# Mutating a minibinder against a bacterial antitoxin

A tryptophan, with its broad double ring, stood out on the helical surface of the target, a bacterial antitoxin. Around it lay an isoleucine, a tyrosine and several acidic side chains, faced by two helices of an 81-residue minibinder. All structures and binding effects described here were computed, not measured.

Target sequence: MAEVTIKIPDDIKDILGEINEMIYVEAVKEIARKKITYVQRRLKEMRKKIAIYEAKYGKSYGEFSQNVPDTLKGHDDWIEWSYLVDIADELAKKIEKLRFLIG

Starting binder: MIELFDDDEDIIEEFYARLRPMRKALRKAYEKAKKKGGSDSKEISKFERIKVRIMIRLKEFARELGLSEEEIELAIAYLLQ

Predicted complex (target, then binder):
Amino acid sequence: MAEVTIKIPDDIKDILGEINEMIYVEAVKEIARKKITYVQRRLKEMRKKIAIYEAKYGKSYGEFSQNVPDTLKGHDDWIEWSYLVDIADELAKKIEKLRFLIG
Amino acid sequence: MIELFDDDEDIIEEFYARLRPMRKALRKAYEKAKKKGGSDSKEISKFERIKVRIMIRLKEFARELGLSEEEIELAIAYLLQ
Repeated sequence: MAEVTIKIPDDIKDILGEINEMIYVEAVKEIARKKITYVQRRLKEMRKKIAIYEAKYGKSYGEFSQNVPDTLKGHDDWIEWSYLVDIADELAKKIEKLRFLIG
Repeated sequence: MIELFDDDEDIIEEFYARLRPMRKALRKAYEKAKKKGGSDSKEISKFERIKVRIMIRLKEFARELGLSEEEIELAIAYLLQ
């Protein structure tokens, strides 16, 4: 089997490696930008749902959690509100990580 | 341009995203009942009612996601640890 070897000067190899790294980094940043938009939309939706509970009970989640009404409705609302608060916190943290990745 | 979603990993991740807050809520309710109502049956009964609601809602959510009954039982066991 015959092989052809092309000699590339070392300084050219370095530049080609840098260009490939730059292309990879820009592709990662583009993916992160799309993901940030999606996560921001989800966070806004979660906060809207949280605001409905805040208006319904006239309390913050922390205040409501201190004395949850002993009713089916109160328990169901507390469980759902607890989920929303936890998800909103996770989404906010994910946004901060994605923003750092974009620079 | 490229979307890397829509597989079983997203469903499993969504389920655990619901399960973790439910477990935290259950632990919080337990600790509150333990402190406030040591021997007070009203606070213990309230905790038991909250626990039952959490289990029911978890089962409903798991079934909506298509989890098997075996997976649901494992999730309930995890919730109650």

Each mutant was built from and compared with the template, meaning the best design so far. All mutations were in the binder.

## p.Ala25Leu + p.Arg49Glu + p.Arg57Ile

In the starting binder, Ala25 in helix 1 touched the target's Trp78. In helix 2, Arg49 formed a salt bridge with target Asp70, while Arg57 paired with Glu80 and leaned on Ile79.

The result was a large predicted loss, and the binder could not be placed reliably. Removing positive charges from opposite an acidic surface was a plausible cause, though the mutations' effects could not be separated.

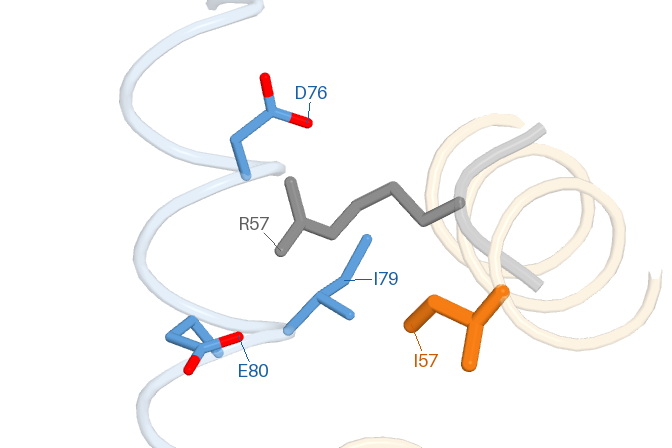
Binder p.Arg57Ile is overlaid on the template's pose, with the old side chain gray, the new one orange, and target Asp76, Ile79 and Glu80 blue. Each close-up shows one of several predicted models, with close polar atoms joined by dashes; the text goes by what most predictions agree on, which may be fewer bonds.

## p.Lys32Arg + p.Lys46Arg

Lys32 in helix 1 hydrogen-bonded to the backbone of target Ser65 and Gln66 and rested against the latter. Lys46 in helix 2 bonded to the backbone of Val68 and touched Asp70, both in a target loop.

The score was essentially unchanged, and the template stayed. The arginines kept the bonds to Ser65 and Val68 but lost Gln66 and Asp70, while binder Lys28 reached target Trp78. Conserving charge may have made this an even trade.

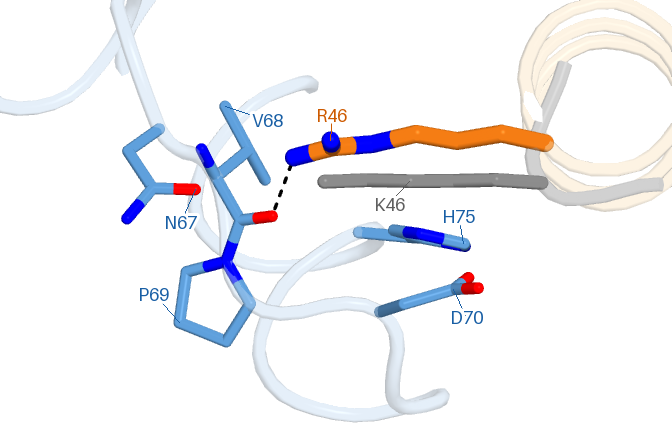
Binder p.Lys46Arg is shown beside target Val68, Pro69 and Asp70.

## p.Lys46Pro + p.Arg49Glu + p.Arg57Trp

These mutations all fell in helix 2, where Lys46 and Arg49 held the target loop and Arg57 met target Ile79 and Glu80.

The mutant was far inferior by the score, with no dependable binding arrangement. The lost positive charges probably mattered, and proline, which lacks a backbone hydrogen-bond donor, may also have disturbed the helix.

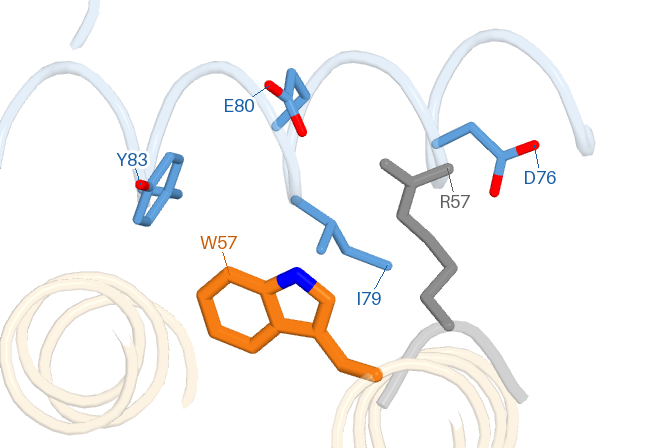
Binder p.Arg57Trp is overlaid on the template's pose near target Ile79, Glu80 and Tyr83.

## p.Phe5Tyr + p.Lys24Ala + p.Lys46Phe

Phe5, in the binder's N-terminal loop, had no consistent partner. Lys24 in helix 1 paired with target Asp86, and Lys46 bonded to target Val68.

This combination was expected to reduce affinity sharply, and its position on the target was uncertain. Neither alanine nor phenylalanine could supply lysine's polar interactions, which likely contributed.

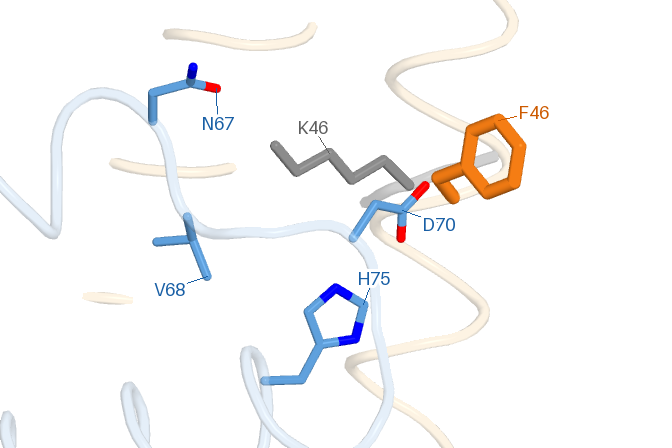
Binder p.Lys46Phe is overlaid on the template's pose near target Val68, Asp70 and His75.

## p.Ala25Val + p.Lys46Glu

Ala25 lay against target Trp78, while Lys46 met the target loop at Val68 and Asp70.

A large predicted loss followed, leaving no trustworthy contacts. Glutamate could not donate lysine's hydrogen bond and may have repelled Asp70. Valine's share in the result was unknown.

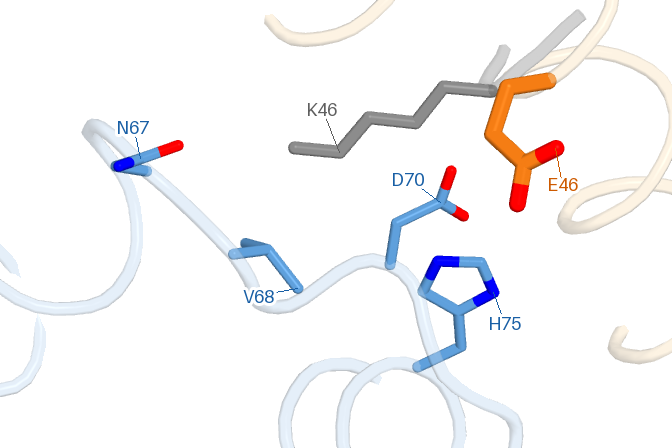
Binder p.Lys46Glu is overlaid on the template's pose near target Asn67, Val68 and Asp70.

## p.Arg18Lys + p.Lys24Glu

In helix 1, Arg18 paired with target Glu80 and lay against Tyr83, while Lys24 paired with target Asp86.

By the score, the mutant was much inferior, and no convincing complex emerged. Placing an acid opposite Asp86 was the likeliest problem, although lysine might also have lacked the reach of Arg18.

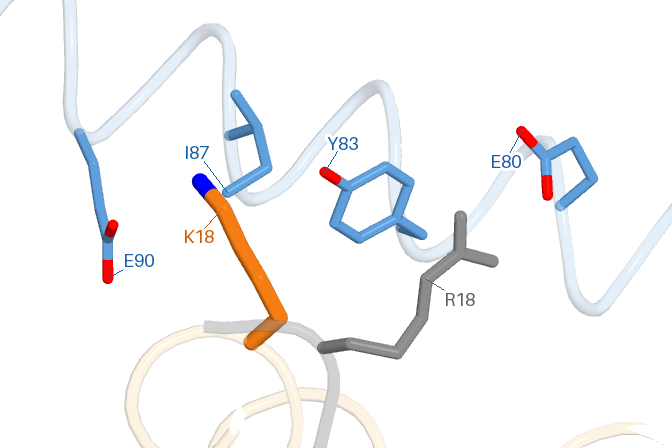
Binder p.Arg18Lys is overlaid on the template's pose near target Glu80 and Tyr83.

## p.Ala17Phe + p.Pro21Val + p.Lys24Arg

Along one face of helix 1, Ala17 only grazed target Tyr83 and Ile87, Pro21 touched Tyr83 and Asp86, and Lys24 paired with Asp86.

The outcome was a large predicted gain, and this mutant became the template. Phe17 spread across target Tyr83, Asp86, Ile87 and Glu90, Val21 added Ser82 to proline's contacts, and Arg24 kept the salt bridge. In helix 2, Arg53 gained target His75 while Arg57 left Ile79.

The aromatic ring probably covered surface that alanine had left open, and replacing proline may have steadied the helix. No single mutation could be given the credit.

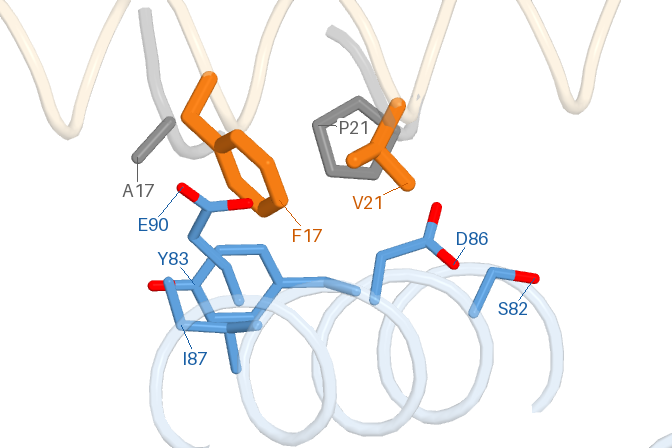
Binder p.Ala17Phe + p.Pro21Val is shown with target Ser82, Tyr83, Asp86, Ile87 and Glu90.

## p.Asp6Val + p.Arg18Met

Asp6 in the binder's loop made no lasting contact, whereas Arg18 engaged target Glu80 and Tyr83.

Predicted affinity fell steeply, and the binder had no clear placement. Methionine offered a long side chain without a charge, which suggested that the Glu80 salt bridge mattered, though Val6 may have contributed.

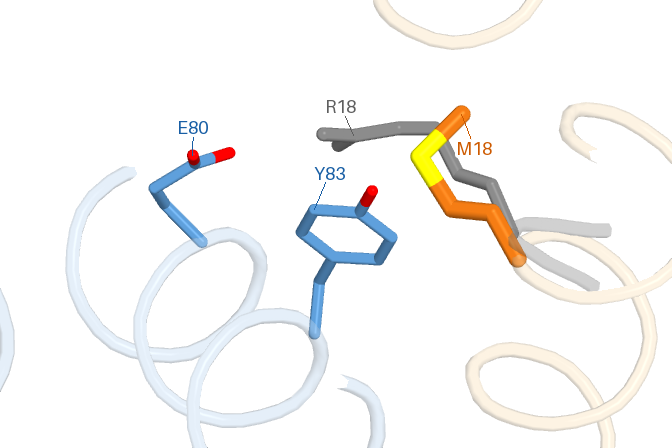
Binder p.Arg18Met is overlaid on the template's pose near target Glu80 and Tyr83.

## p.Glu3Pro + p.Arg49Tyr + p.Arg53Asp

Glu3 in the binder's loop had no regular partner, and Arg49 paired with target Asp70. Arg53 in helix 2 lay among target Leu72, His75 and Ile79 and formed a salt bridge with Asp76.

The mutant proved far inferior by the score, with its docking unresolved. Neither tyrosine nor aspartate could maintain those salt bridges, and Asp53 probably added repulsion from Asp76.

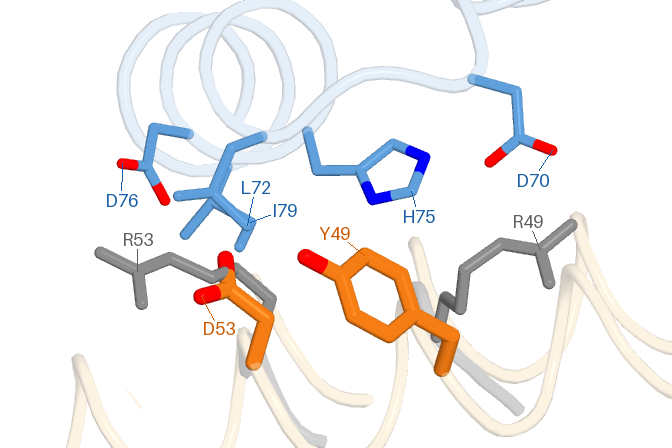
Binder p.Arg49Tyr + p.Arg53Asp is overlaid on the template's pose near target Asp70, Leu72, His75 and Asp76.

## p.Phe5Pro + p.Lys46Arg

Loop residue Phe5 still lacked a stable contact, and Lys46 still met target Val68 and Asp70.

The pair was expected to reduce affinity. Arg46 exchanged the Val68 hydrogen bond for a salt bridge with Asp70, while binder Lys32 regained target Ser65 and binder Arg57 regained Ile79. These contacts did not clearly explain the loss.

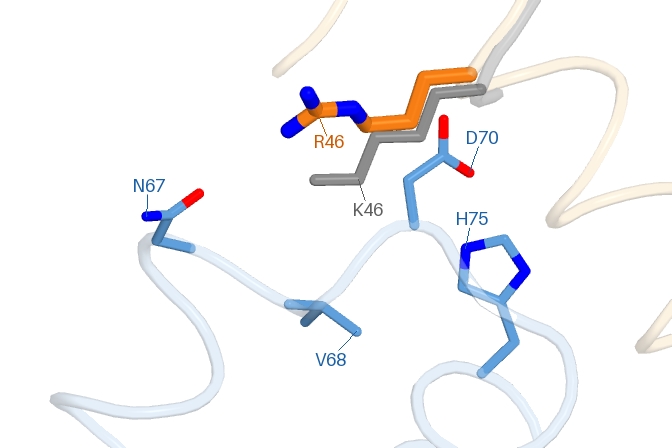
Binder p.Lys46Arg is shown with target Val68, Asp70 and His75.

## p.Glu14Leu + p.Arg24Asp + p.Lys46Arg

Glu14 in helix 1 hydrogen-bonded to target Tyr83, Arg24 paired with target Asp86, and Lys46 held the target loop.

The predicted loss was large, and no reliable interface remained. As with the earlier glutamate at position 24, aspartate probably repelled Asp86. Leucine's side chain also had no way to hydrogen-bond to Tyr83.

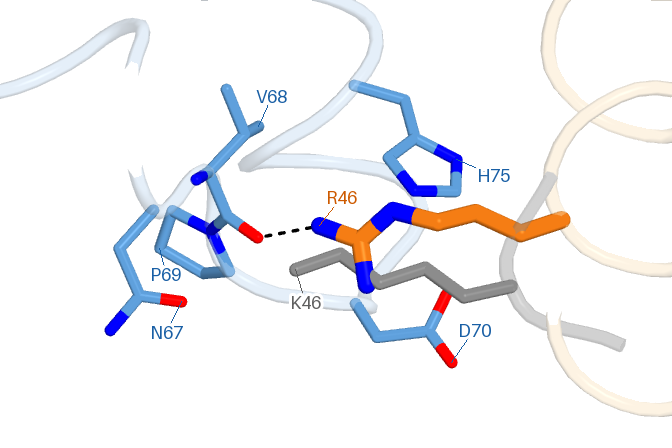
Binder p.Lys46Arg is shown near target Asn67, Val68, Pro69 and Asp70.

## p.Leu4Phe + p.Asp7Glu + p.Lys32Phe

Leu4 and Asp7 in the binder's loop had no persistent contacts. Lys32 bonded to the backbone of target Gln66.

Together these mutations were expected to reduce affinity greatly, and the modelled complex was uncertain. Phenylalanine could not replace lysine's hydrogen bond, but that alone hardly explained so large an effect.

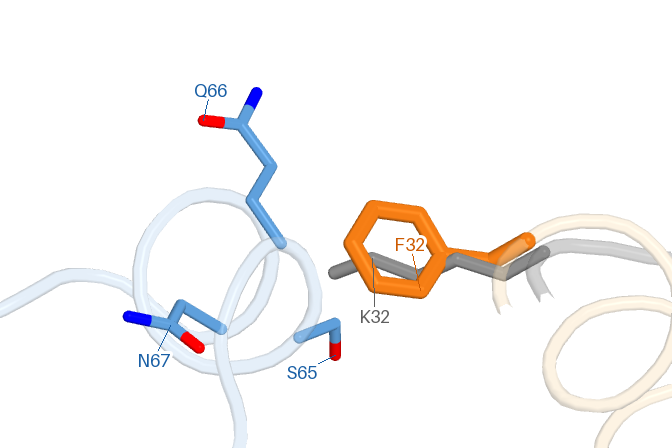
Binder p.Lys32Phe is overlaid on the template's pose near target Ser65, Gln66 and Asn67.

## p.Ile2Asn + p.Glu14Asp

Ile2, near the binder's N terminus, had no steady partner, while Glu14 hydrogen-bonded to target Tyr83.

This mutant was superior by the score and became the template. Asp14 kept the hydrogen bond and also nestled against Tyr83, and binder Lys32 recovered its bond to target Ser65. The shorter acid may have fitted more snugly. Asn2 found no lasting contact, though an indirect contribution remained possible.

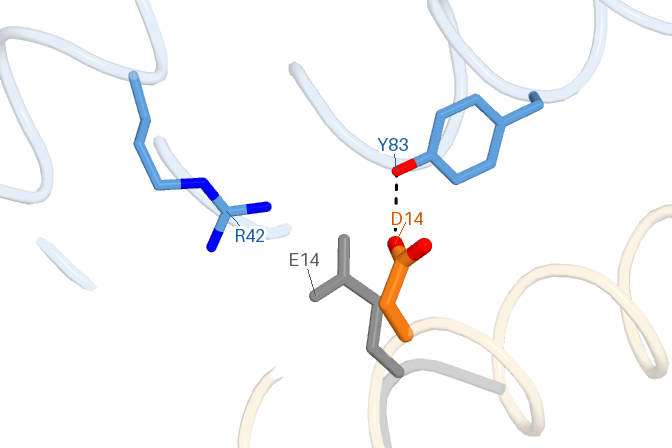
Binder p.Glu14Asp is shown with target Arg42 and Tyr83.

## p.Lys32Glu + p.Lys46Arg

Both lysines bonded to the target's backbone, Lys32 at Ser65 and Gln66, and Lys46 at Val68, with a further contact to Asp70.

A predicted loss resulted. Glu32 disengaged, while Arg46 kept lysine's contacts and added a salt bridge with Asp70. Binder Glu13 paired with target Lys94, but packing was lost between binder Asp14 and target Tyr83, and between binder Ala29 and Ile50 and target Trp78. The new salt bridges apparently did not repay the missing hydrogen bonds and packing.

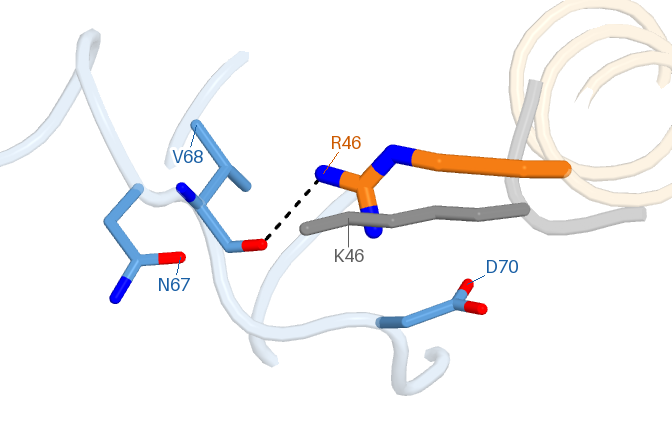
Binder p.Lys46Arg is shown beside target Asn67, Val68 and Asp70.

## p.Ala25Leu + p.Lys46Arg

Ala25 touched only Trp78 on the target, and Lys46 met target Val68 and Asp70.

The pair was expected to enhance affinity and was carried forward. Leu25 reached target Trp78, Ile79 and Ser82, and Arg46 preserved lysine's contacts. Binder Met22 gained Ile79, while binder Ala29 left Trp78 and Lys32 lost its Ser65 bond.

Fuller hydrophobic packing by leucine was a plausible reason, although it was never tested alone. The same leucine had appeared in the first mutant, which suggested that the loss there came from the accompanying mutations or the different template.

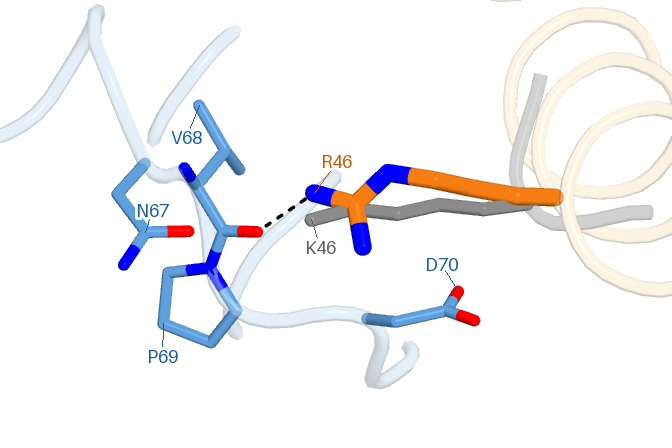
Binder p.Lys46Arg is shown with target Val68, Pro69 and Asp70.

## p.Leu4Ile + p.Arg53Glu

Leu4 in the binder's loop now touched target Glu45. Arg53 rested on target Leu72 and His75 and paired with Asp76.

The mutant was far inferior by the score and could not be positioned with confidence. Like aspartate before it, glutamate at position 53 probably turned attraction to Asp76 into repulsion.

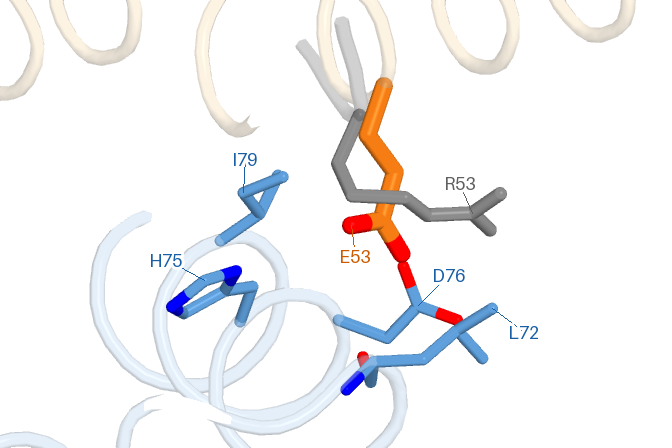
Binder p.Arg53Glu is overlaid on the template's pose near target Leu72, His75, Asp76 and Ile79.

## The resulting design

The best design carried p.Ile2Asn + p.Glu14Asp + p.Ala17Phe + p.Pro21Val + p.Lys24Arg + p.Ala25Leu + p.Lys46Arg. It was far superior to the start by the score, and its interface was predicted with confidence.

Final binder: MNELFDDDEDIIEDFYFRLRVMRRLLRKAYEKAKKKGGSDSKEISRFERIKVRIMIRLKEFARELGLSEEEIELAIAYLLQ

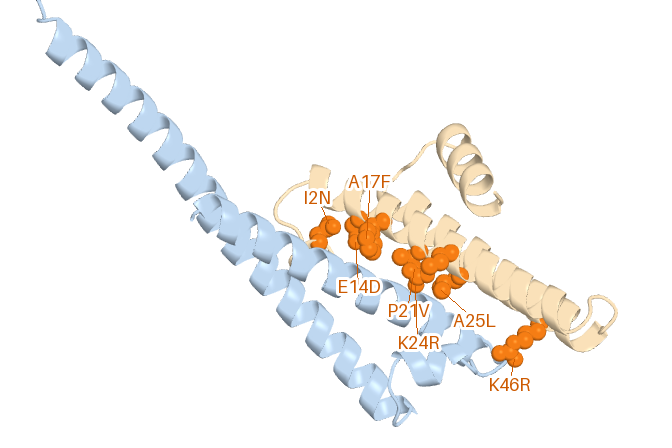
The whole final complex is shown with the target pale blue, the binder pale orange and the side chains that differ from the start as orange spheres.

## What this target wanted from a binder

The predictions favored a hydrophobic stripe along the target helix from Trp78 to Ile87. The binder supplied it with an aromatic ring at position 17 and nonpolar side chains at 21, 22 and 25, backed by Ile50 and Ile54. A short acid at 14 suited target Tyr83, and at the edge, binder residues 4 to 6 and Asp10 met the target patch of Tyr38, Arg42 and Glu45.

Around that stripe, the predictions favored positive charge: binder Arg18 and Arg57 for target Glu80, Arg24 for Asp86, Arg49 for Asp70 and Arg53 for Asp76. Either lysine or arginine at position 46 could hydrogen-bond to the target loop.

The changes to avoid were acids at binder positions 24, 32, 46, 49 and 53, and the removal of interface arginines. Each accompanied a predicted loss, though always alongside other mutations. The favored designs added packing while keeping positive side chains opposite the target's acidic patch.